Q: What is the target?

A: It is a YokE-like PH domain-containing protein from a Poribacteria bacterium, possibly just one domain of it. The binder is a 79-residue minibinder. All structures and binding effects here come from computation, not measurement.

Q: The target sequence is: MAQFELLPTDIQEAVKAHLTPDEEIKMCFLAGSVFLGPEYVVITSKRIIVMNVRNIGSLSKSYINVRCDVLFANVTKINTNRSFKNKLLGQTNISIQINGYEHLINNANSREANQAVELLSSLVSK

The starting binder is: SDDDFDFEGISHEEFRKEAEETLKKMSKEEAEEFVYLSIEKFAKKKSKALFFSFIKVLGKVGLNVEEGLAFGKEAFAKN

Predicted complex (target, then binder):
């Protein structure tokens, strides 16, 4: 399980600025990859947030993008799956479904992914 | 356990078929990452048989077999 303070400083700041004052961070972990673009998954007391770094076209600048911001109240289903690559590398994909569309969190370490799904299932069912 | 190596009991023929199909769907950068990470995994699990089976696939999909073998030799020596 990755600790929040081990995330890049700009990601930590973006997360803190995104949260409400009484919102707690419950878990965070990495997904994606260095070559495919790392993603930073944060589960809070209220929601699931996924952040990545996006480039501004030809300007060679980047910014932190919130790709996913899903309140637990809106989640209808949580699933996992594992491709051949995932199985070989000890990874798991997480699918979070809300009102007819789906957010995918791919290539997470399987131990962390399963812990995250367990946590999310308890938070969503309340 | 969710971190268990999942290929126990798979035939080498099926393993190679799955690896080939997986690699063919990847960009060069994705494939190179997958290859290095896979070889490190085989070395950590001390599975020379799967390593050599995987190396056969690299040749079939046009990836550098000699680089894979050299990296594998180094990775197995560290484990």
């Amino acid at each position: 399980m990755a600790q929040f303070e081990l995330l890049p400083t700009d990601i930590q700041e973006a997360v803190k600025a995104h949260l409400t004052p009484d919102e707690e961070i419950k878990m965070c972990f990495l997904a994606g990859s260095v070559f495919l673009g790392p993603e930073y998954v944060v589960i809070t007391s209220k929601r699931i947030i996924v952040m990545n770094v996006r480039n501004i076209g030809s300007l060679s600048k980047s910014y932190i993008n919130v790709r996913c911001d899903v309140l637990f109240a809106n989640v209808t289903k949580i699933n996992t799956n594992r491709s051949f690559k995932n199985k070989l590398l000890g990874q798991t994909n997480i699918s979070i479904q809300i009102n007819g569309y789906e957010h995918l969190i791919n290539n997470a370490n399987s131990r962390e992914a399963n812990q995250a799904v367990e946590l999310l299932s308890s938070l969503v069912s309340k | 356990s969710d971190d268990d190596f999942d290929f126990e009991g798979i035939s080498h023929e099926e393993f190679r078929k799955e690896a080939e199909e997986t690699l063919k769907k990847m960009s060069k950068e994705e494939a190179e990452e997958f290859v290095y990470l896979s070889i490190e995994k085989f070395a950590k699990k001390k599975s020379k048989a799967l390593f050599f089976s995987f190396i056969k696939v690299l040749g079939k999909v046009g990836l550098n077999v000699e680089e894979g073998l050299a990296f594998g030799k180094e990775a197995f020596a560290k484990n």

Where is the site?

A: It comprises the target's helical residues F84, K85, K87, L88 and L89, and its loop residues S33, V34, F35, L36, R82 and G90. Each binder mutant is compared with the parent sequence, meaning the best design up to that point.

Q: What happens with S1T+E29M+F34E+L37I?

A: In binder helix 2, F34 rests against target F84, K85, L88 and L89, L37 meets target L89, and E29 grazes target F35. Binder S1 has no stable partner. Computed binding goes down sharply, and no reliable bound arrangement emerges. A charge among the nonpolar neighbors of position 34 is a likely cause, though the four changes are not separated.

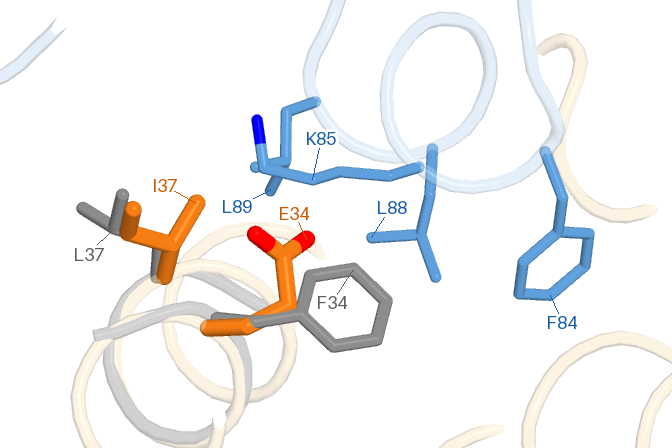
F34E+L37I overlaid on the parent's pose near target F84, K85, L88 and L89, with old side chains gray, new ones orange and target residues blue. Dashes in these pictures mark polar contacts in a single prediction; a bond that most other predictions lack is treated as absent in the text.

Q: And F34D alone?

A: This replaces the same ring, lying against target F84, K85, L88 and L89. The calculation strongly disfavors it and cannot place the binder with confidence. Aspartate probably loses the ring's packing and is costly to bury away from water.

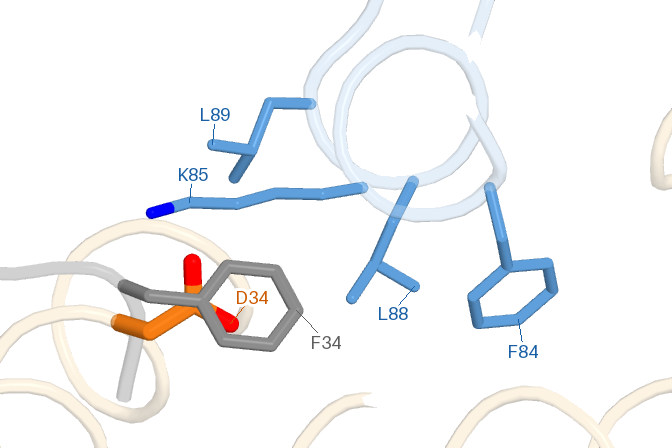
F34D beside target F84, K85, L88 and L89.

Q: How does D2A+E33Y+F34Y+F42Y fare?

A: Besides F34, this alters binder E33, which hydrogen-bonds to target S33 and the F35 backbone and also leans on F35. Binder F42 touches target L88, and D2 brushes target R82 and R111. The mutant is far inferior by the score, with no dependable pose. Added hydroxyls may suit the nonpolar patch poorly, or Y33 may be too bulky, but no single change can be blamed.

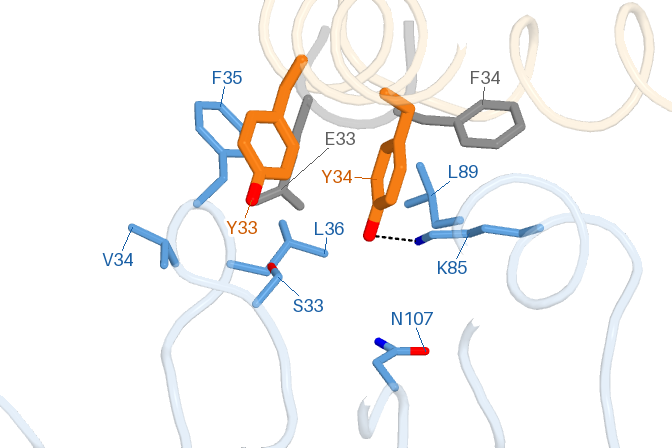
E33Y+F34Y with target residues including S33, F35, K85 and L89.

Q: What about E18D?

A: E18, in binder helix 1, lies against target F84. The change is predicted to diminish binding. D18 keeps both the charge and the contact, so the cause is unclear; perhaps the shorter side chain covers the ring less well.

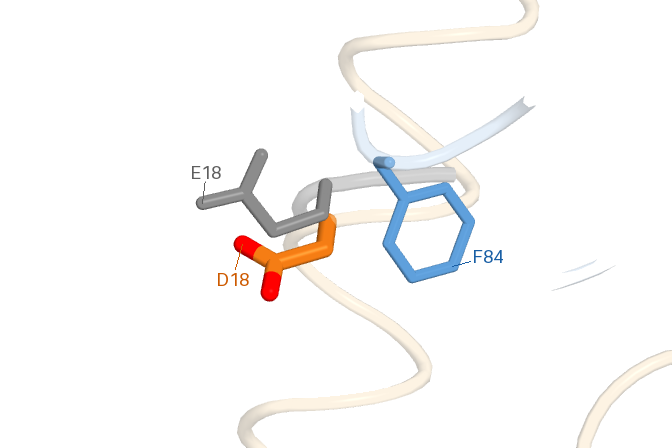
E18D next to target F84.

Q: What does E30Y do?

A: E30, in binder helix 2, contacts target L36. Computed binding goes down steeply, leaving the binder's placement uncertain. A large, rigid ring may not fit beside this target loop.

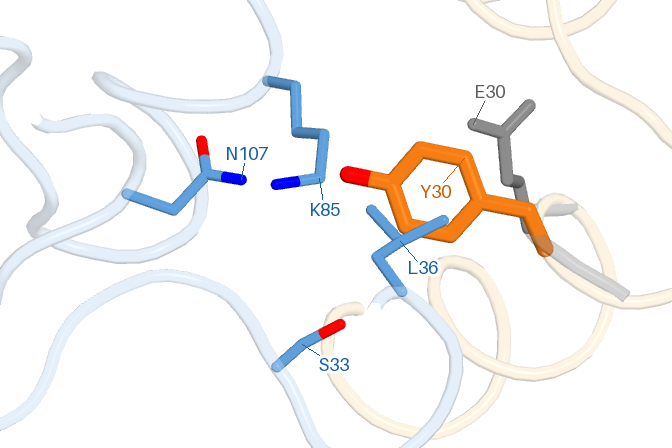
E30Y overlaid on the parent's pose near target S33, L36, K85 and N107.

Q: And E30K, at the same position?

A: Swapping that glutamate beside target L36 for lysine is disfavored by the calculation, though less severely. K30 lies against target F35 instead. Both replacements remove a negative charge and enlarge the side chain, so either property could matter; lysine's flexibility may soften the cost.

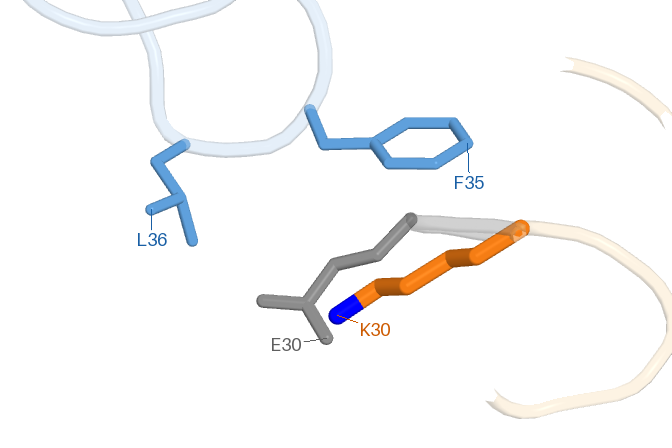
E30K with target F35 and L36.

Q: What comes of D2E+S38I+F42L+G72A?

A: S38 and F42, in binder helix 2, both meet target L88. Binder D2 skims target R82 and R111, while G72 in helix 4 has no lasting contact. Together the changes are predicted to diminish binding greatly, and no convincing complex forms. Isoleucine might crowd target L88 where the small serine fits, but that is not isolated.

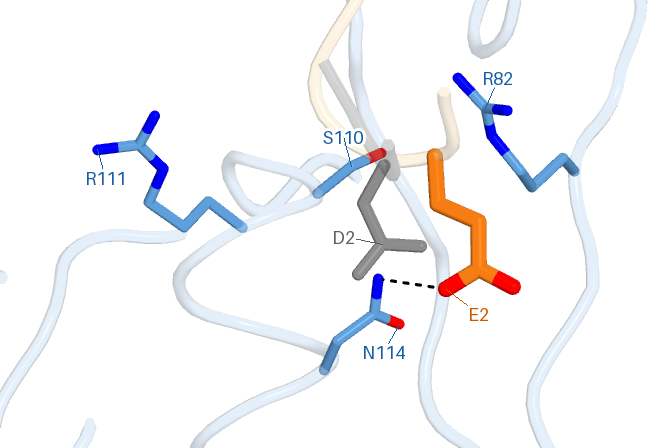
D2E near target R82, S110, R111 and N114.

Q: How does S1V compare?

A: S1, at the binder's N-terminus, has no steady hold on the target. Computed binding stays about level, so the parent sequence stands. V1 does reach target R82 and N114, and its backbone hydrogen-bonds to N114. Pinning down a flexible end may cost as much as these contacts return.

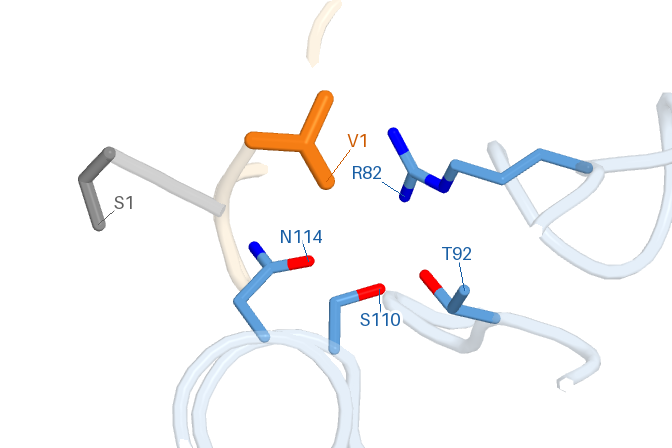
S1V, with the parent overlaid on the mutant's pose, near target R82, T92, S110 and N114.

Q: What is the result of A19D?

A: A19, in binder helix 1, sits against target F84. This mutant is much inferior by the score and lacks a trustworthy pose. As at position 34, the likely problem is a carboxylate pushed into a hydrophobic contact.

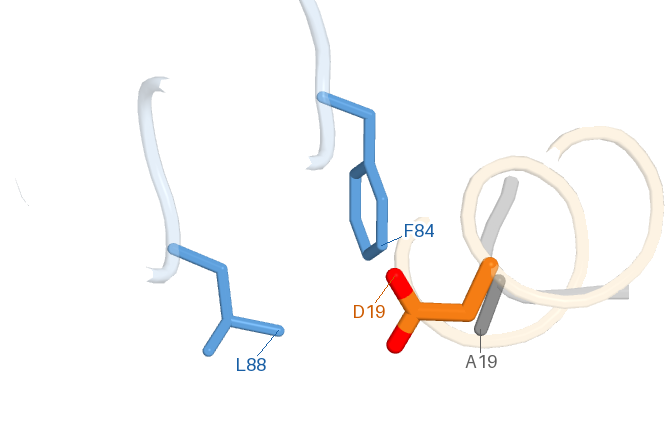
A19D overlaid on the parent's pose beside target F84 and L88.

Q: And F7I+F15M+E18F+K41H?

A: Binder loop residue F7 touches target F84, K87 and L88. In helix 1, F15 meets target F84 and L88, and E18 meets F84; in helix 2, K41 meets L88. The calculation heavily disfavors the combination and settles on no clear binding mode. Reshaping so much of the surface around target F84 and L88 may spoil the fit, even though several replacements are hydrophobic.

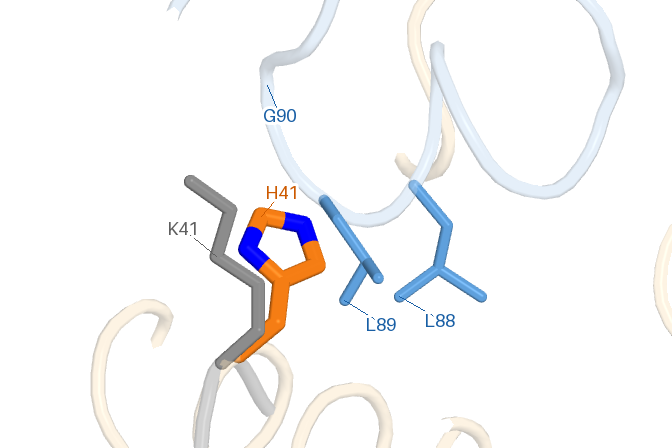
K41H overlaid on the parent's pose near target L88, L89 and G90.

Q: What about D3Y?

A: D3, in the binder's opening loop, only brushes target G90. The score is essentially unchanged, and the change is not kept. Y3 finds no stable partner, so its ring apparently adds nothing to the interface.

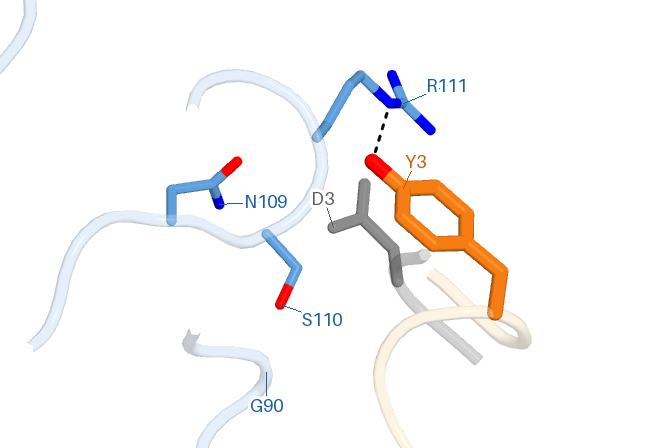
D3Y with target G90, N109, S110 and R111.

Q: How does E33M turn out?

A: Binder E33 hydrogen-bonds to target S33 and the F35 backbone, and rests on F35. The calculation has no real preference, so glutamate stays. M33 retains the F35 contact without the hydrogen bonds. Meanwhile binder E30 shifts from target L36 to F35, and binder F34 loses target L88. Nonpolar packing may make up for the missing polar bonds.

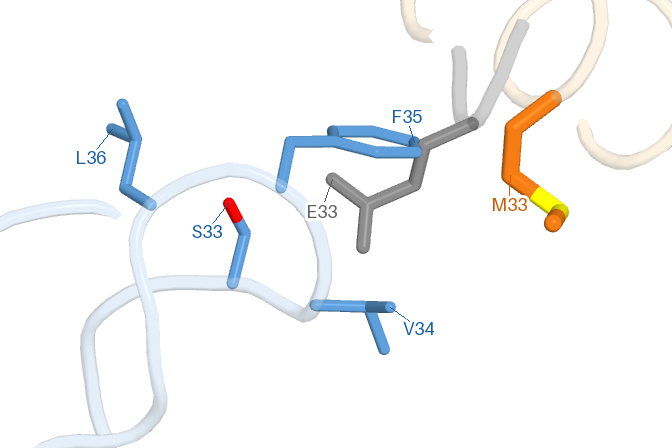
Binder E33M beside target S33, V34, F35 and L36.

Q: What does G9N do?

A: G9 lies in a binder loop, with no persistent target contact. Computed binding goes up, and this mutant becomes the parent sequence. N9 has no steady contact either, but the interface shifts. Binder F5 gains target F84 and K87 as F7 gives them up, binder E33 now also presses against target S33, and binder T22 leaves target F84. Replacing flexible glycine may bias the loop toward a shape that presents F5 to the target.

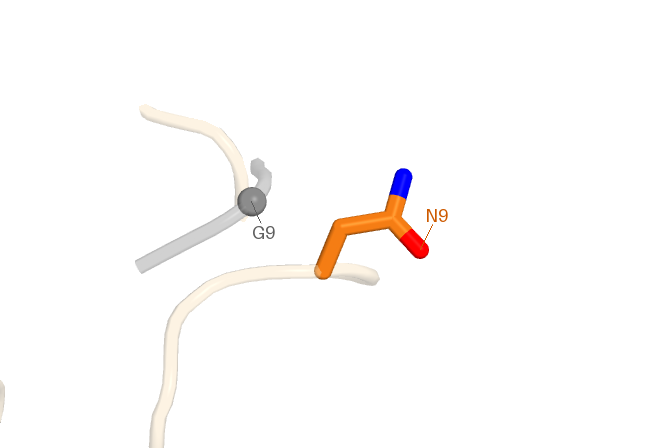
G9N, with no target residue near enough to draw.

Q: And G68A?

A: G68, in binder helix 4, does not engage the target. Predicted binding is much the same, and the change is not adopted. A68 also stays off the interface; binder F34 loses its contact with target F84 at no evident cost.

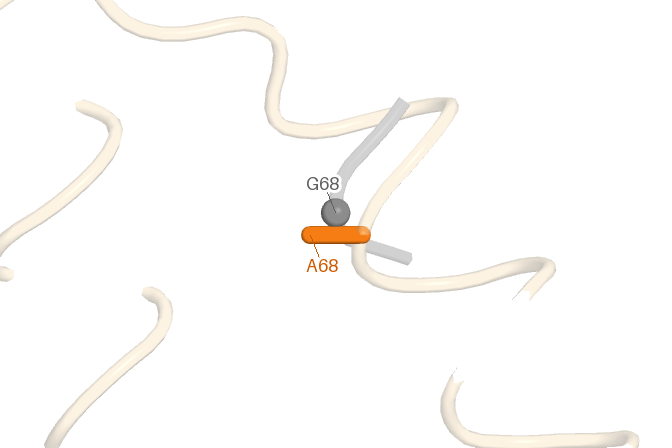
G68A, with no target residue within drawing range.

Q: What happens with F42I?

A: F42, in binder helix 2, touches target L88. The mutant is comparable by the score, so phenylalanine remains. I42 has no consistent target contact, which suggests that this particular contact contributes little.

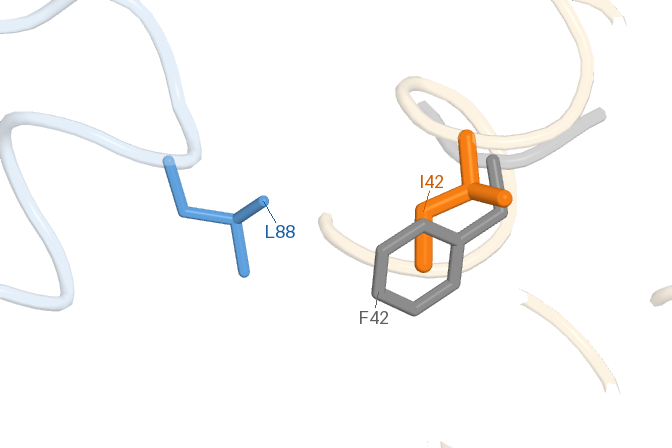
F42I near target L88.

Q: How does F5I+K41R+S53N+G68A fare?

A: In the parent sequence, loop residue F5 lies against target F84, K87 and L88, and K41 now meets target L89. Binder S53 in helix 3 and G68 in helix 4 have no steady contacts. The combination is predicted to boost binding, and all four changes enter the parent sequence.

I5 keeps the same partners and adds a backbone-to-backbone hydrogen bond with target K87. R41 still meets target L89 and hydrogen-bonds to the L88 backbone, while binder F34 loses target F84. The new bonds plausibly secure the edges of the hydrophobic patch. Credit cannot be assigned, however, and G68A alone is about neutral.

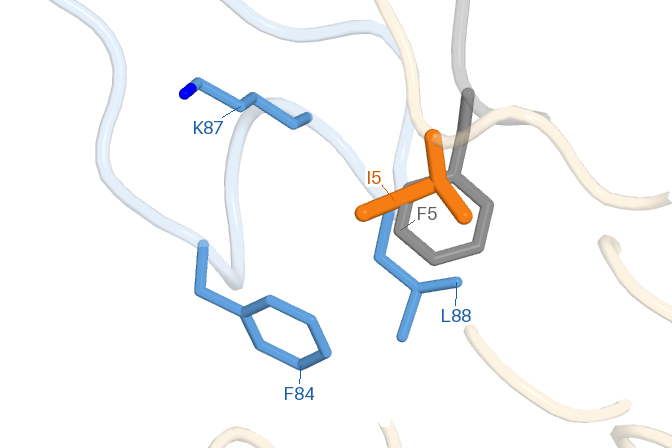
F5I with target F84, K87 and L88.

Q: What about F7M?

A: Binder loop residue F7 now rests on target L88 alone. Computed binding goes down. Yet M7 reaches target F84, K87 and L88, and binder L37 gains target F35, so the contacts do not explain the result. The rigid ring may support the loop better than flexible methionine does.

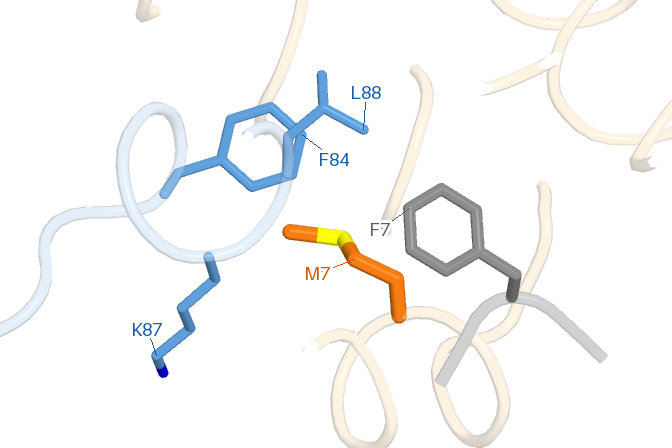
F7M, with the parent overlaid on the mutant's pose, beside target F84, K87 and L88.

Q: And F7M+E29A+E33S+L37F?

A: Binder F7 meets target L88, E29 grazes target L36, and L37 meets target L89. Binder E33 lies against target S33 and F35, hydrogen-bonding to S33 and the V34 and F35 backbones. The mutant is strongly disfavored by the calculation, with no credible docking. F7M is already unfavorable alone; serine may also be too short to reach the target loop, and F37 may crowd L89.

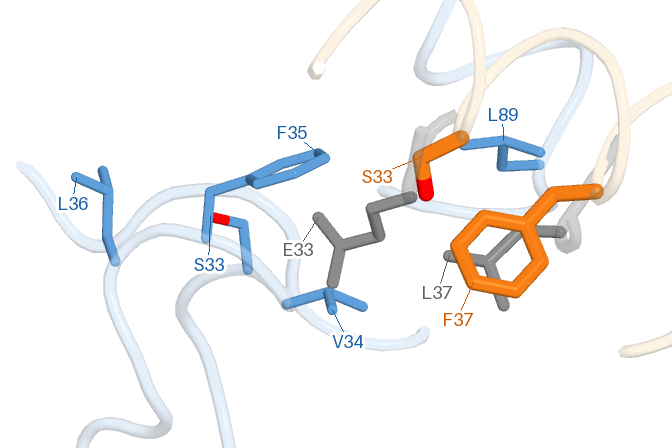
Binder E33S+L37F with target S33, V34, F35, L36 and L89.

Q: What is the result of A19V?

A: Binder A19 now makes only glancing contact with target F84. Computed binding holds roughly steady, and alanine stays. V19 sits more fully against F84, but binder F15 loses target L88, possibly an even trade. Taken with A19D, this suggests that the position accepts a small nonpolar side chain but not a negative charge.

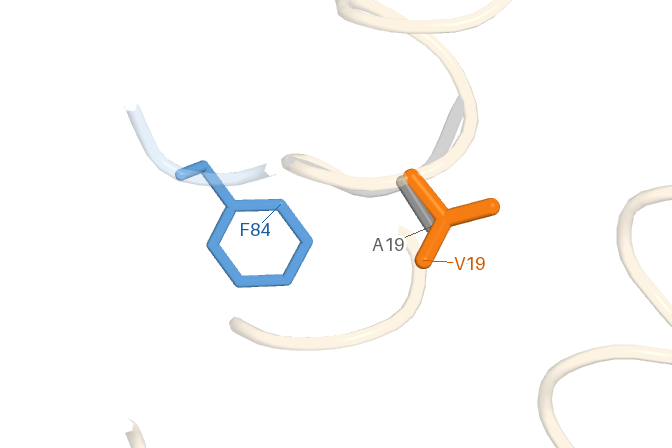
A19V beside target F84.

Q: Which design is best overall?

A: The one carrying F5I+G9N+K41R+S53N+G68A. It is far superior to the starting binder by the score, and its interface is predicted with confidence.

Its sequence is: SDDDIDFENISHEEFRKEAEETLKKMSKEEAEEFVYLSIERFAKKKSKALFFNFIKVLGKVGLNVEEALAFGKEAFAKN

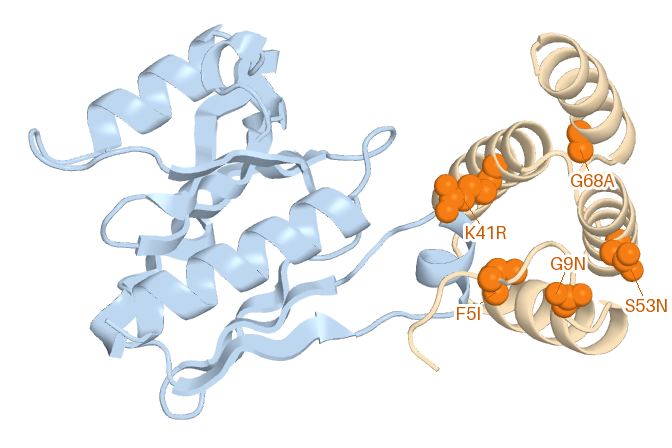
The whole final complex, with the target pale blue, the binder pale orange and side chains that differ from the start as orange spheres.

Q: What does this target want from a binder?

A: The predictions favor a close-fitting nonpolar surface around target F84, L88 and L89, supplied by binder I5, F7, F15, F34 and L37. Phenylalanine is preferred over methionine at 7 and strongly over aspartate at 34. Position 19 suits alanine or valine, while 42 tolerates isoleucine. Glutamate is favored over the replacements tried at 18 and 30, and either glutamate or methionine at 33 can meet target F35.

Around that patch, the favored design has hydrogen bonds from the I5 backbone and R41 to the backbones of target K87 and L88 respectively, plus a salt bridge from binder D4 to target R82. Asparagine is preferred over glycine at 9, apparently through loop shape. The predictions argue against a negative charge at 19 or 34, tyrosine or lysine at 30, and assuming that extra contacts mean stronger binding.